# Changing a nanobody against a RelE/StbE toxin

The target is a bacterial type II toxin-antitoxin system mRNA interferase toxin of the RelE/StbE family.

Target sequence: MEFFPEAISDLKKVEKSVALRVLNKLKWISENFSEITPESLTGKLKGLFKLRVGNWRVIYSVDRKKKVIKIYMVAHRSKIYKF

Starting nanobody, numbered sequentially along its chain: EVQLQASGGGLVQAGGSLRLSCAASGRYSSLRARAWFRQAPGKEREFVTAINGVDGSTSYTDSVKGRFTISRDNAKNTVYLEMNSLKPEDTAVYYCATSKRPFGSPSPSESSYAYWGQGTQVTVSS

A model of the two together, with the target as the first chain:
């Protein structure tokens, strides 16, 4: 897993329990990506995926060449397209 | 909300090289496209190069292709412009800018950029 600086900063701002759930789900995805159907984003975020954790969304992509997921941000569901 | 600090300008002889730096701070700055524009005396500001904040893809205006290279260091939140084979025509104030939104694509249009640095002077003598 590779985290952008913004994703790290976002995780520090959410409740610890939310951050732990996000990290656990991201770890599972990184180990099992071939077994899931990732949820694609649309519009200006086309080509990226979202992970749902309660009211929160994690925006990520997959670099299949390096076999790594890249985590860009963690945002509230109401703000994911308002950047 | 994004602050940009451009540096690395100076005086060089034709054929010389310089490296410009554009350090950024502020909300989602590494996810925004980062561009260099330049303005020569008496001319309109023109696009030089840009880098996509997400995938790192680059674009260049034709007059600098093969001579200039844009790159980034996300850990330092800094974008570099390596300028080689400099010509007197490259003399200008070089401005660093970031796109209006994170995840935005690089664009040669000034109107696509919301945050601008103060500029750094590059002077190439013949």
């Amino acid at each position: 897993m590779e985290f952008f600086p913004e994703a790290i900063s976002d995780l520090k701002k959410v409740e610890k329990s939310v951050a732990l759930r996000v990290l656990n789900k991201l770890k599972w995805i990184s180990e099992n990506f071939s077994e899931i159907t990732p949820e694609s984003l649309t519009g200006k975020l086309k080509g990226l995926f979202k992970l749902r954790v309660g009211n929160w969304r994690v925006i990520y992509s997959v670099d299949r060449k390096k076999k790594v997921i890249k985590i860009y941000m963690v945002a509230h569901r109401s703000k994911i397209y308002k950047f | 909300e994004v602050q940009l600090q451009a540096s690395g300008g100076g005086l060089v002889q034709a054929g010389g090289s310089l490296r410009l730096s554009c350090a950024a701070s502020g909300r989602y700055s590494s996810l925004r496209a980062r561009a260099w524009f330049r303005q020569a005396p008496g001319k309109e500001r023109e696009f030089v190069t840009a880098i996509n904040g997400v995938d790192g893809s680059t674009s260049y205006t034709d007059s600098v292709k093969g001579r200039f290279t844009i790159s980034r260091d996300n850990a330092k939140n800094t974008v570099y412009l390596e300028m080689n084979s400099l010509k007197p025509e490259d003399t200008a104030v070089y401005y660093c800018a970031t796109s209006k939104r994170p995840f935005g694509s690089p664009s040669p249009s000034e109107s696509s950029y919301a945050y601008w640095g103060q500029g750094t002077q590059v002077t190439v003598s013949s």

All structures and all shifts in binding described here are computed, and none has been checked by experiment.

## 1. Position 103 in CDR3

Is the interaction with the target likely to be reinforced by Phe103Trp? No, it is likely undermined. The binder's Phe103 rests against a hydrophobic patch formed by the target's Leu45, Leu48, Ile59, Tyr72 and Met73. With tryptophan, no reliable pose emerges. The larger ring may be hard to accommodate in this version of the binder, so Phe103 stays.

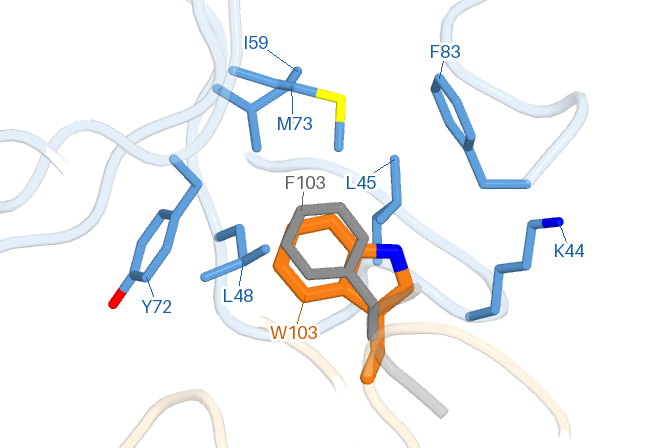
Phe103Trp near the target's Leu45, Leu48, Ile59, Tyr72 and Met73, with the old side chain gray, the new one orange and target residues blue. Dashes in these pictures mark polar contacts in a single prediction; only those that persist from model to model count as bonds in the text.

## 2. Position 30 in CDR1

How does Ser30Arg change binding? It is predicted to leave binding about as it is. The binder's Ser30 hydrogen-bonds to the target's Glu6 through both backbone and side chain. Arginine keeps the backbone bond, forms a salt bridge with Glu6 and lies against the target's Pro5. However, the binder's Ser29 and Leu31 lose their own contacts with Glu6. Gains and losses seem to cancel, and serine stays.

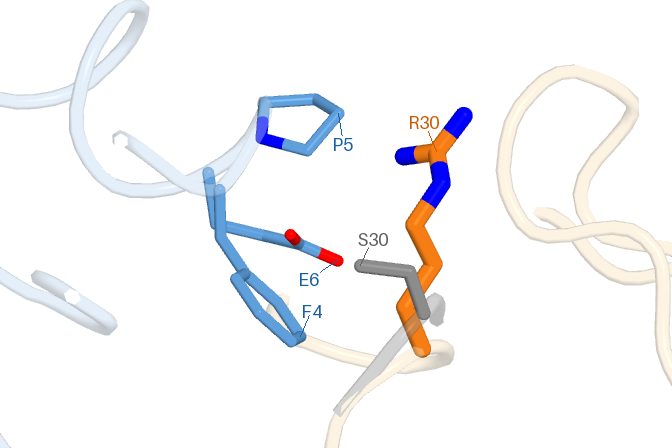
Ser30Arg beside the target's Phe4, Pro5 and Glu6.

## 3. Position 102 in CDR3

Does Pro102Glu leave binding unchanged? No, predicted binding goes down. The binder's Pro102 sits against the target's Phe83, whereas the mutant cannot be placed with confidence. Glutamate puts a charge beside an aromatic ring and removes proline's restraint on the loop, and either could be the cost.

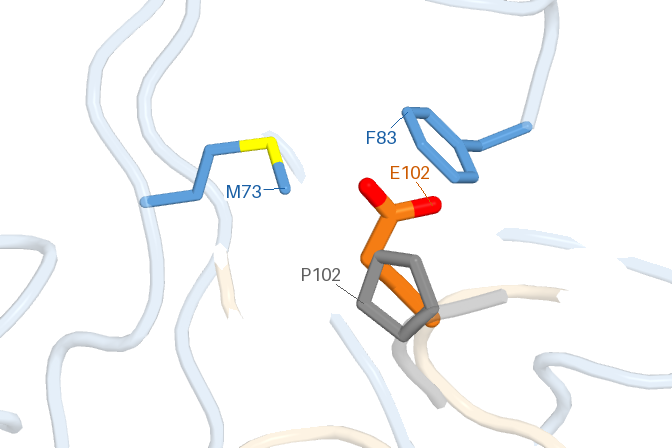
Pro102Glu beside the target's Met73 and Phe83.

## 4. Position 30 in CDR1

Does Ser30Asn bring about stronger binding than that of the best design so far? Yes, stronger binding is predicted. Asparagine preserves serine's hydrogen bonding to the target's Glu6 and also packs against that residue and Phe4. Elsewhere, the binder's Tyr28 gains contact with the target's Asp10, while its Arg101 stops leaning on the target's Phe83. The amide appears to add packing without sacrificing polar bonds. Asn30 is carried forward.

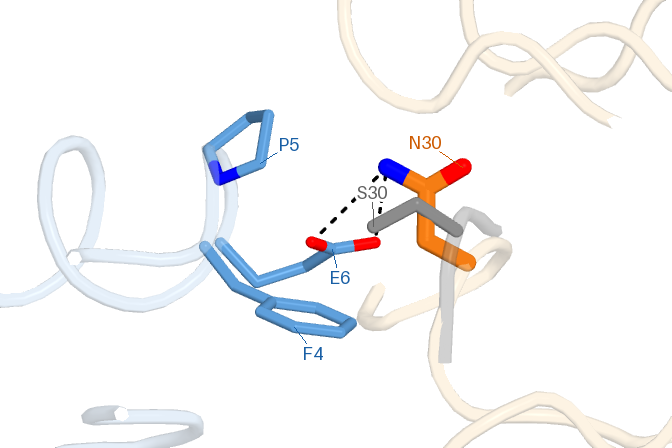
Ser30Asn beside the target's Phe4, Pro5 and Glu6.

## 5. CDR1 and CDR3 together

Are Asn30Ser, Arg101Glu, Ser105Pro and Pro106Ala together likely to reinforce the interaction? No, they likely undermine it. At binder position 101, arginine's hydrogen bond to the backbone of the target's Lys82 gives way to a salt bridge with the target's Lys44. Ser30 gives up asparagine's packing, and the binder's Tyr28 loses its hold on the target's Asp10. Positions 105 and 106 make no lasting contact either way. Undoing the previous gain may explain the decline, but the changes cannot be separated.

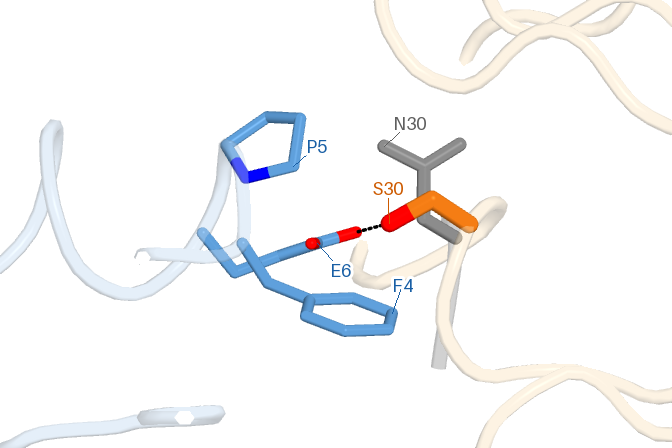
Asn30Ser beside the target's Phe4, Pro5 and Glu6.

## 6. CDR1 and position 102

What do Tyr28Ser, Ser29Asn, Asn30Leu and Pro102Asp do to binding? They are predicted to erode it severely, leaving no trustworthy pose. The binder's Tyr28 had covered the target's Glu6, Asp10 and Met73, a span serine cannot match. Leucine lacks Asn30's hydrogen-bonding amide, and aspartate brings a charge to the position facing the target's Phe83. Any of these could contribute.

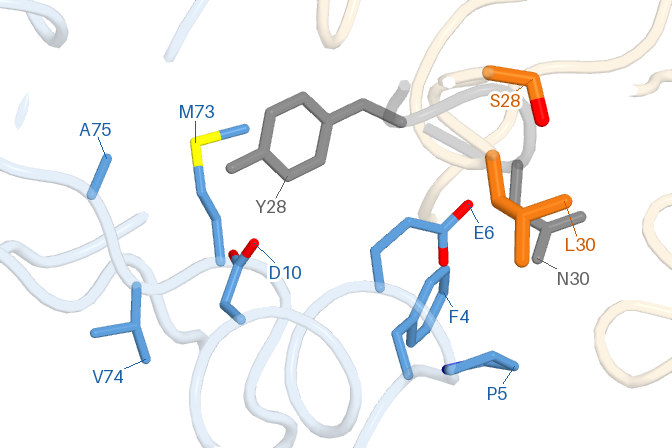
Tyr28Ser and Asn30Leu overlaid on the earlier design's pose, near the target's Phe4, Glu6, Asp10 and Met73.

## 7. Position 30 and CDR3

Do Asn30Ser, Arg101Leu, Pro102Leu and Phe103Leu leave binding unchanged? No, predicted binding falls steeply, and the complex becomes uncertain. Leucines replace the arginine that bonded to the target's Lys82, the proline on its Phe83 and the ring on its hydrophobic patch. This suggests that hydrophobicity alone is not enough in CDR3, although Asn30 is lost at the same time.

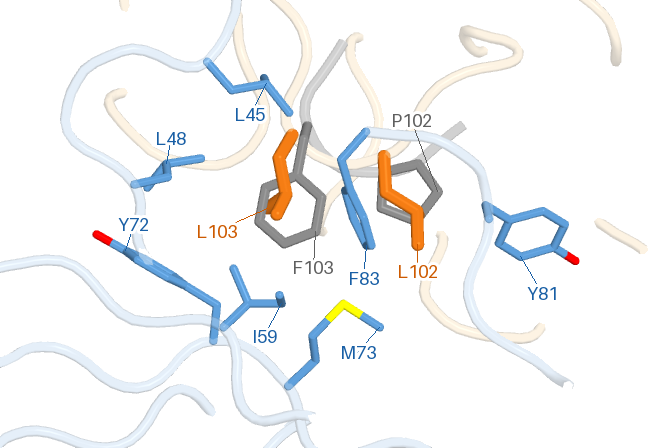
Phe103Leu and Pro102Leu near the target's Leu45, Leu48, Ile59, Tyr72, Met73 and Phe83.

## 8. Position 29 in CDR1

Does Ser29Val give stronger binding than the best design so far? Yes, the prediction is for stronger binding. Both residues bond to the target's Glu6 through the backbone, so serine's hydroxyl is dispensable. The new contact comes next door, where the binder's Tyr28 now reaches the target's Phe83. Branched valine may steady the loop in a shape that presents that tyrosine better. Val29 is kept.

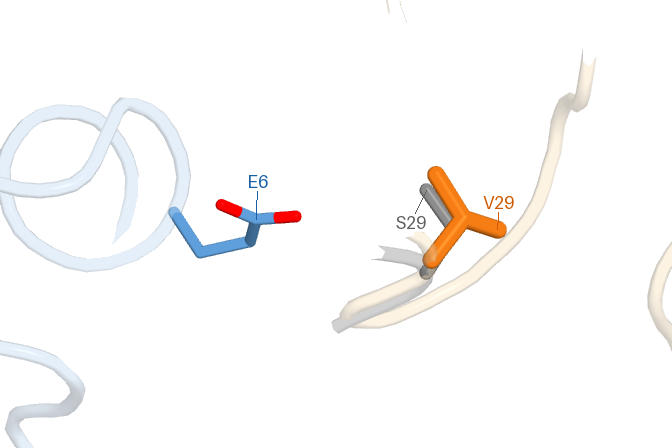
Ser29Val beside the target's Glu6.

## 9. Position 55 in CDR2

Is the interaction likely to be reinforced by Asp55Thr? No, it is likely left much as it is. Neither side chain makes steady contact with the target. The target's Phe83 merely trades the binder's Tyr28 for Phe103 as a partner. Asp55 remains.

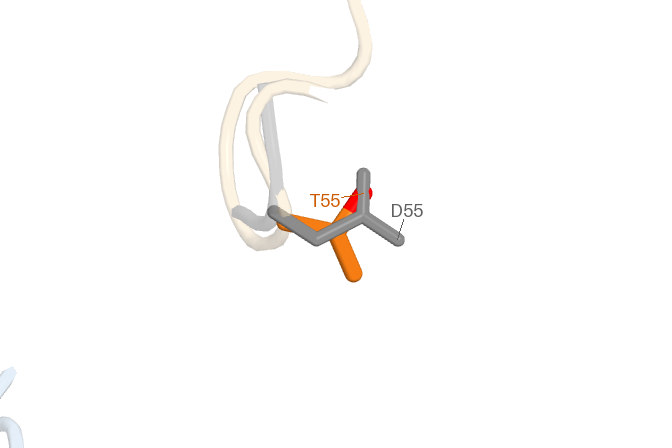
Asp55Thr, with no target residue close enough to be drawn.

## 10. CDR2 and CDR3 together

How do Val54Pro, Lys100Arg, Phe103Trp and Gly104Ala change binding? Together they are predicted to boost it. The binder's Pro54 lies on the target's Tyr72 as valine did, and Trp103 covers the same hydrophobic patch as phenylalanine. Positions 100 and 104 have no steady target contact before or after.

The contacts therefore do not explain the gain. Proline and alanine may stiffen their loops, and tryptophan may cover the patch more fully, but none can be credited alone. The same tryptophan was unfavorable in the first mutant, so its effect seems to depend on the rest of the binder. All four changes are carried forward.

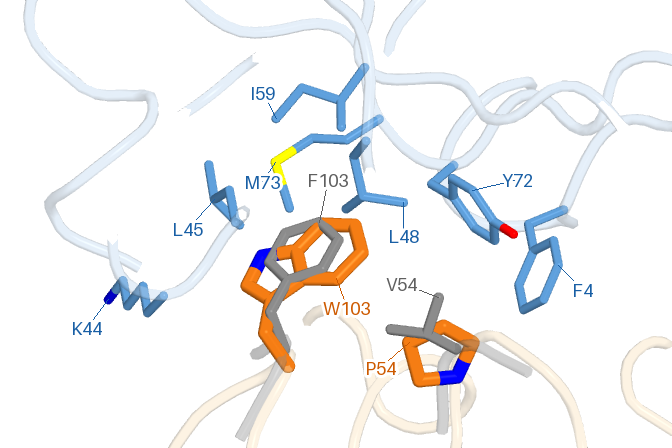
Phe103Trp and Val54Pro near the target's Phe4, Leu45, Leu48, Ile59, Tyr72 and Met73.

## 11. Positions 28 to 31 in CDR1

Do Tyr28Arg, Val29Ala, Asn30Arg and Leu31Ile leave binding unchanged? No, predicted binding drops sharply, with no dependable pose. Arginines might seem natural partners for the target's Glu6 and Asp10. Yet the binder's Tyr28 also packed on the target's Met73 and Phe83, and its Asn30 and Leu31 on the target's Phe4. Opposite charges apparently cannot replace that combined fit.

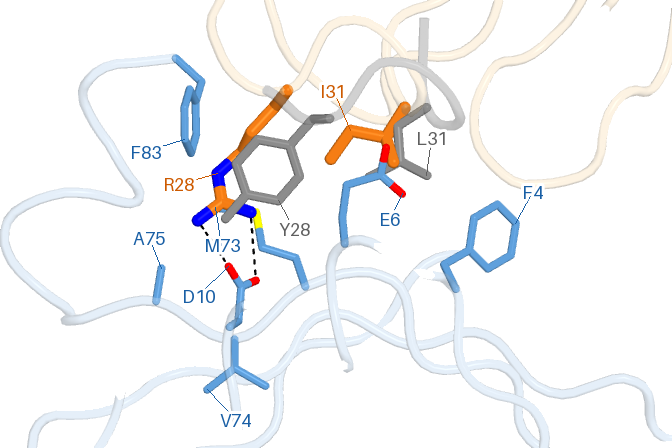
Tyr28Arg and Leu31Ile near the target's Phe4, Glu6, Asp10, Met73 and Phe83.

## 12. Position 30 in CDR1

Does Asn30Tyr bring about stronger binding than that of the best design so far? No, predicted binding weakens greatly. Tyrosine packs on the target's Phe4, Glu6 and Tyr72 and bonds to the backbone of Tyr72, but the pose shifts. The binder's positions 29 and 30 lose their hydrogen bonds to Glu6, its Leu31 leaves Phe4, and its Pro54 moves from Tyr72 to the target's Leu45. The ring seems to win new contacts by displacing more valuable ones.

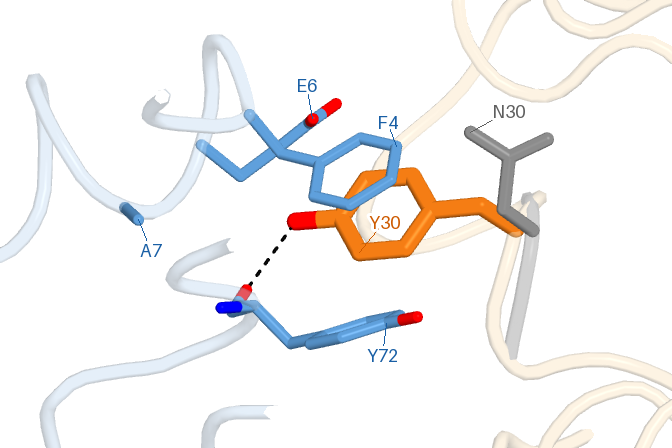
Asn30Tyr near the target's Phe4, Glu6 and Tyr72, with the old binder overlaid on the new pose.

## 13. Position 31 in CDR1

Is the interaction likely to be reinforced by Leu31Asp? No, it is likely to be badly undermined. The binder's Leu31 nestles against the target's aromatic Phe4 and Tyr72, and the mutant finds no convincing pose. A carboxylate is probably costly to bury there, especially near the target's acidic Glu6.

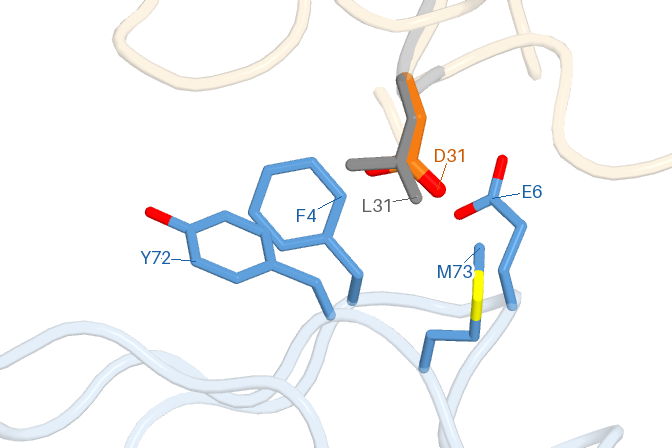
Leu31Asp overlaid on the earlier design's pose, near the target's Phe4, Glu6, Tyr72 and Met73.

## 14. Position 101 in CDR3

How does Arg101Lys affect binding? It is expected to make little difference. In the best design so far, Arg101 rests on the target's Phe83, and lysine does the same. Both offer a long carbon chain, which may matter more than the exact group at its tip. Arginine is retained.

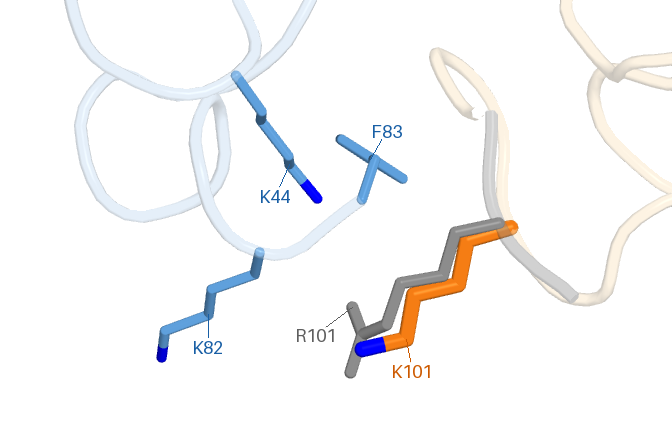
Arg101Lys near the target's Lys44, Lys82 and Phe83.

## 15. CDR1 and CDR3 together

Do Tyr28Phe, Leu31Arg, Arg101Gly and Pro102Gly leave binding unchanged? No, predicted binding goes far down, and no pose is well supported. Phenylalanine lacks the hydroxyl for bonding to the target's Asp10, and arginine brings a charge to the target's Phe4 and Tyr72. The glycines remove side chains that lay on the target's Phe83 and probably loosen CDR3. Their separate costs are unknown.

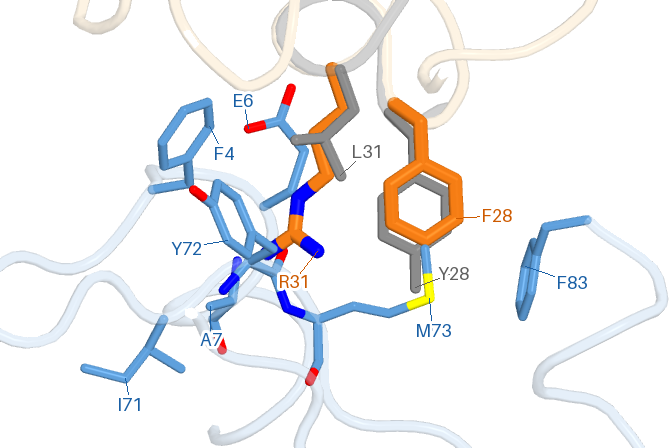
Tyr28Phe and Leu31Arg overlaid on the earlier design's pose, near the target's Phe4, Glu6, Tyr72, Met73 and Phe83.

## 16. Position 55 in CDR2

Does Asp55Arg give stronger binding than the best design so far? No, binding is predicted to weaken. Aspartate had no steady target contact, whereas arginine grazes the target's Lys46, Gly47 and Lys70. Since neutral threonine was tolerated, the likely problem is a long, positive side chain approaching those lysines, rather than the loss of the acid.

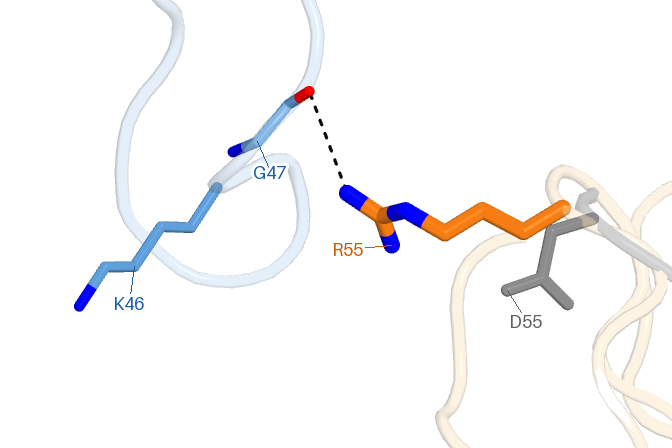
Asp55Arg beside the target's Lys46 and Gly47.

## 17. Position 30 in CDR1

Is Asn30Phe likely to reinforce the interaction? No, it likely undermines it heavily, and the binder can no longer be reliably placed. Phenylalanine cannot reproduce asparagine's side-chain bond to the target's Glu6. Serine and arginine both engaged that glutamate, while both aromatic residues fare poorly, suggesting that the site accepts small or flexible polar groups but not rigid rings.

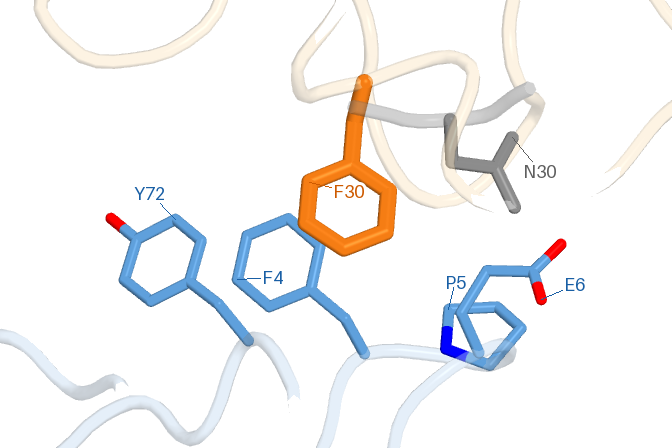
Asn30Phe near the target's Phe4, Pro5, Glu6 and Tyr72.

## 18. Position 54 in CDR2

What does Pro54Asn do to binding? It is predicted to erode it greatly, with no credible pose remaining. Proline, like valine before it, offers a compact nonpolar surface to the target's Tyr72. Polar asparagine probably suits that ring less well, and it may also free the loop to adopt other shapes.

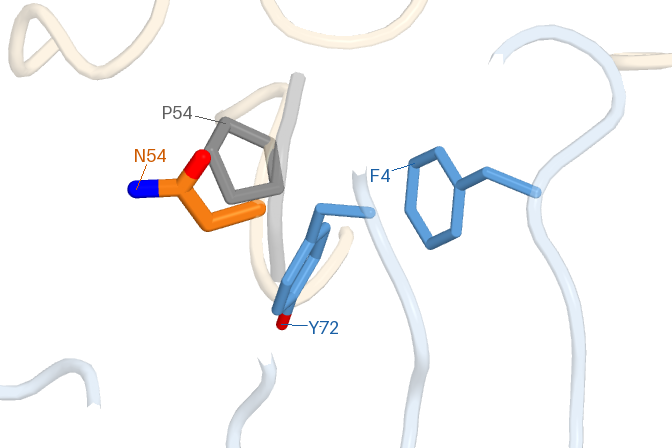
Pro54Asn beside the target's Phe4 and Tyr72.

## 19. Position 28 in CDR1

Does Tyr28Gln leave binding unchanged? No, predicted binding plunges, and the pose is uncertain. The binder's Tyr28 hydrogen-bonds to the target's Asp10 while packing on Glu6, Asp10, Met73 and Phe83. Glutamine can donate a hydrogen bond but has no broad ring, so tyrosine's shape and reach appear to matter.

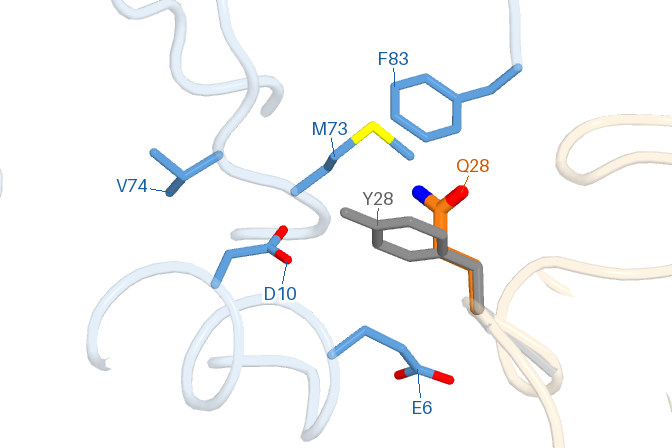
Tyr28Gln overlaid on the earlier design's pose, near the target's Glu6, Asp10, Met73 and Phe83.

## What the predictions favor

The best design overall is mutant 10, which carries Ser29Val, Ser30Asn, Val54Pro, Lys100Arg, Phe103Trp and Gly104Ala. It has a confidently modelled interface and is predicted to bind far better than the starting nanobody.

Its sequence: EVQLQASGGGLVQAGGSLRLSCAASGRYVNLRARAWFRQAPGKEREFVTAINGPDGSTSYTDSVKGRFTISRDNAKNTVYLEMNSLKPEDTAVYYCATSRRPWASPSPSESSYAYWGQGTQVTVSS

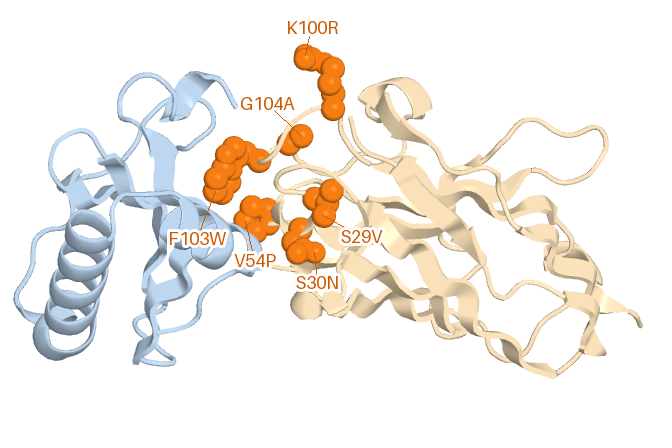
The whole final complex, with the target pale blue, the binder pale orange and side chains that differ from the start as orange spheres.

In CDR1, the predictions favor a close fit to the target's helical Glu6 and Asp10. Tyr28 supplies both a ring and a hydrogen bond, Val29 bonds through its backbone, and Asn30 combines polar bonding with packing on the target's Phe4.

The rest of the interface is mostly nonpolar. The binder's Leu31 meets the target's Phe4 and Tyr72, and a compact hydrophobic residue at binder position 54 also rests on Tyr72. In CDR3, the favored arrangement is arginine or lysine at 101 and proline at 102 against the target's Phe83. An aromatic residue at 103 covers the target's Leu45, Leu48, Ile59, Tyr72 and Met73, with tryptophan succeeding only alongside other changes.

The predictions argue against removing the ring at binder position 28, adding one at 30, or placing acids at 31 or 102, asparagine at 54 or arginine at 55. They also discourage trading this close packing for charge pairs, since no mutant that gains a salt bridge comes out ahead.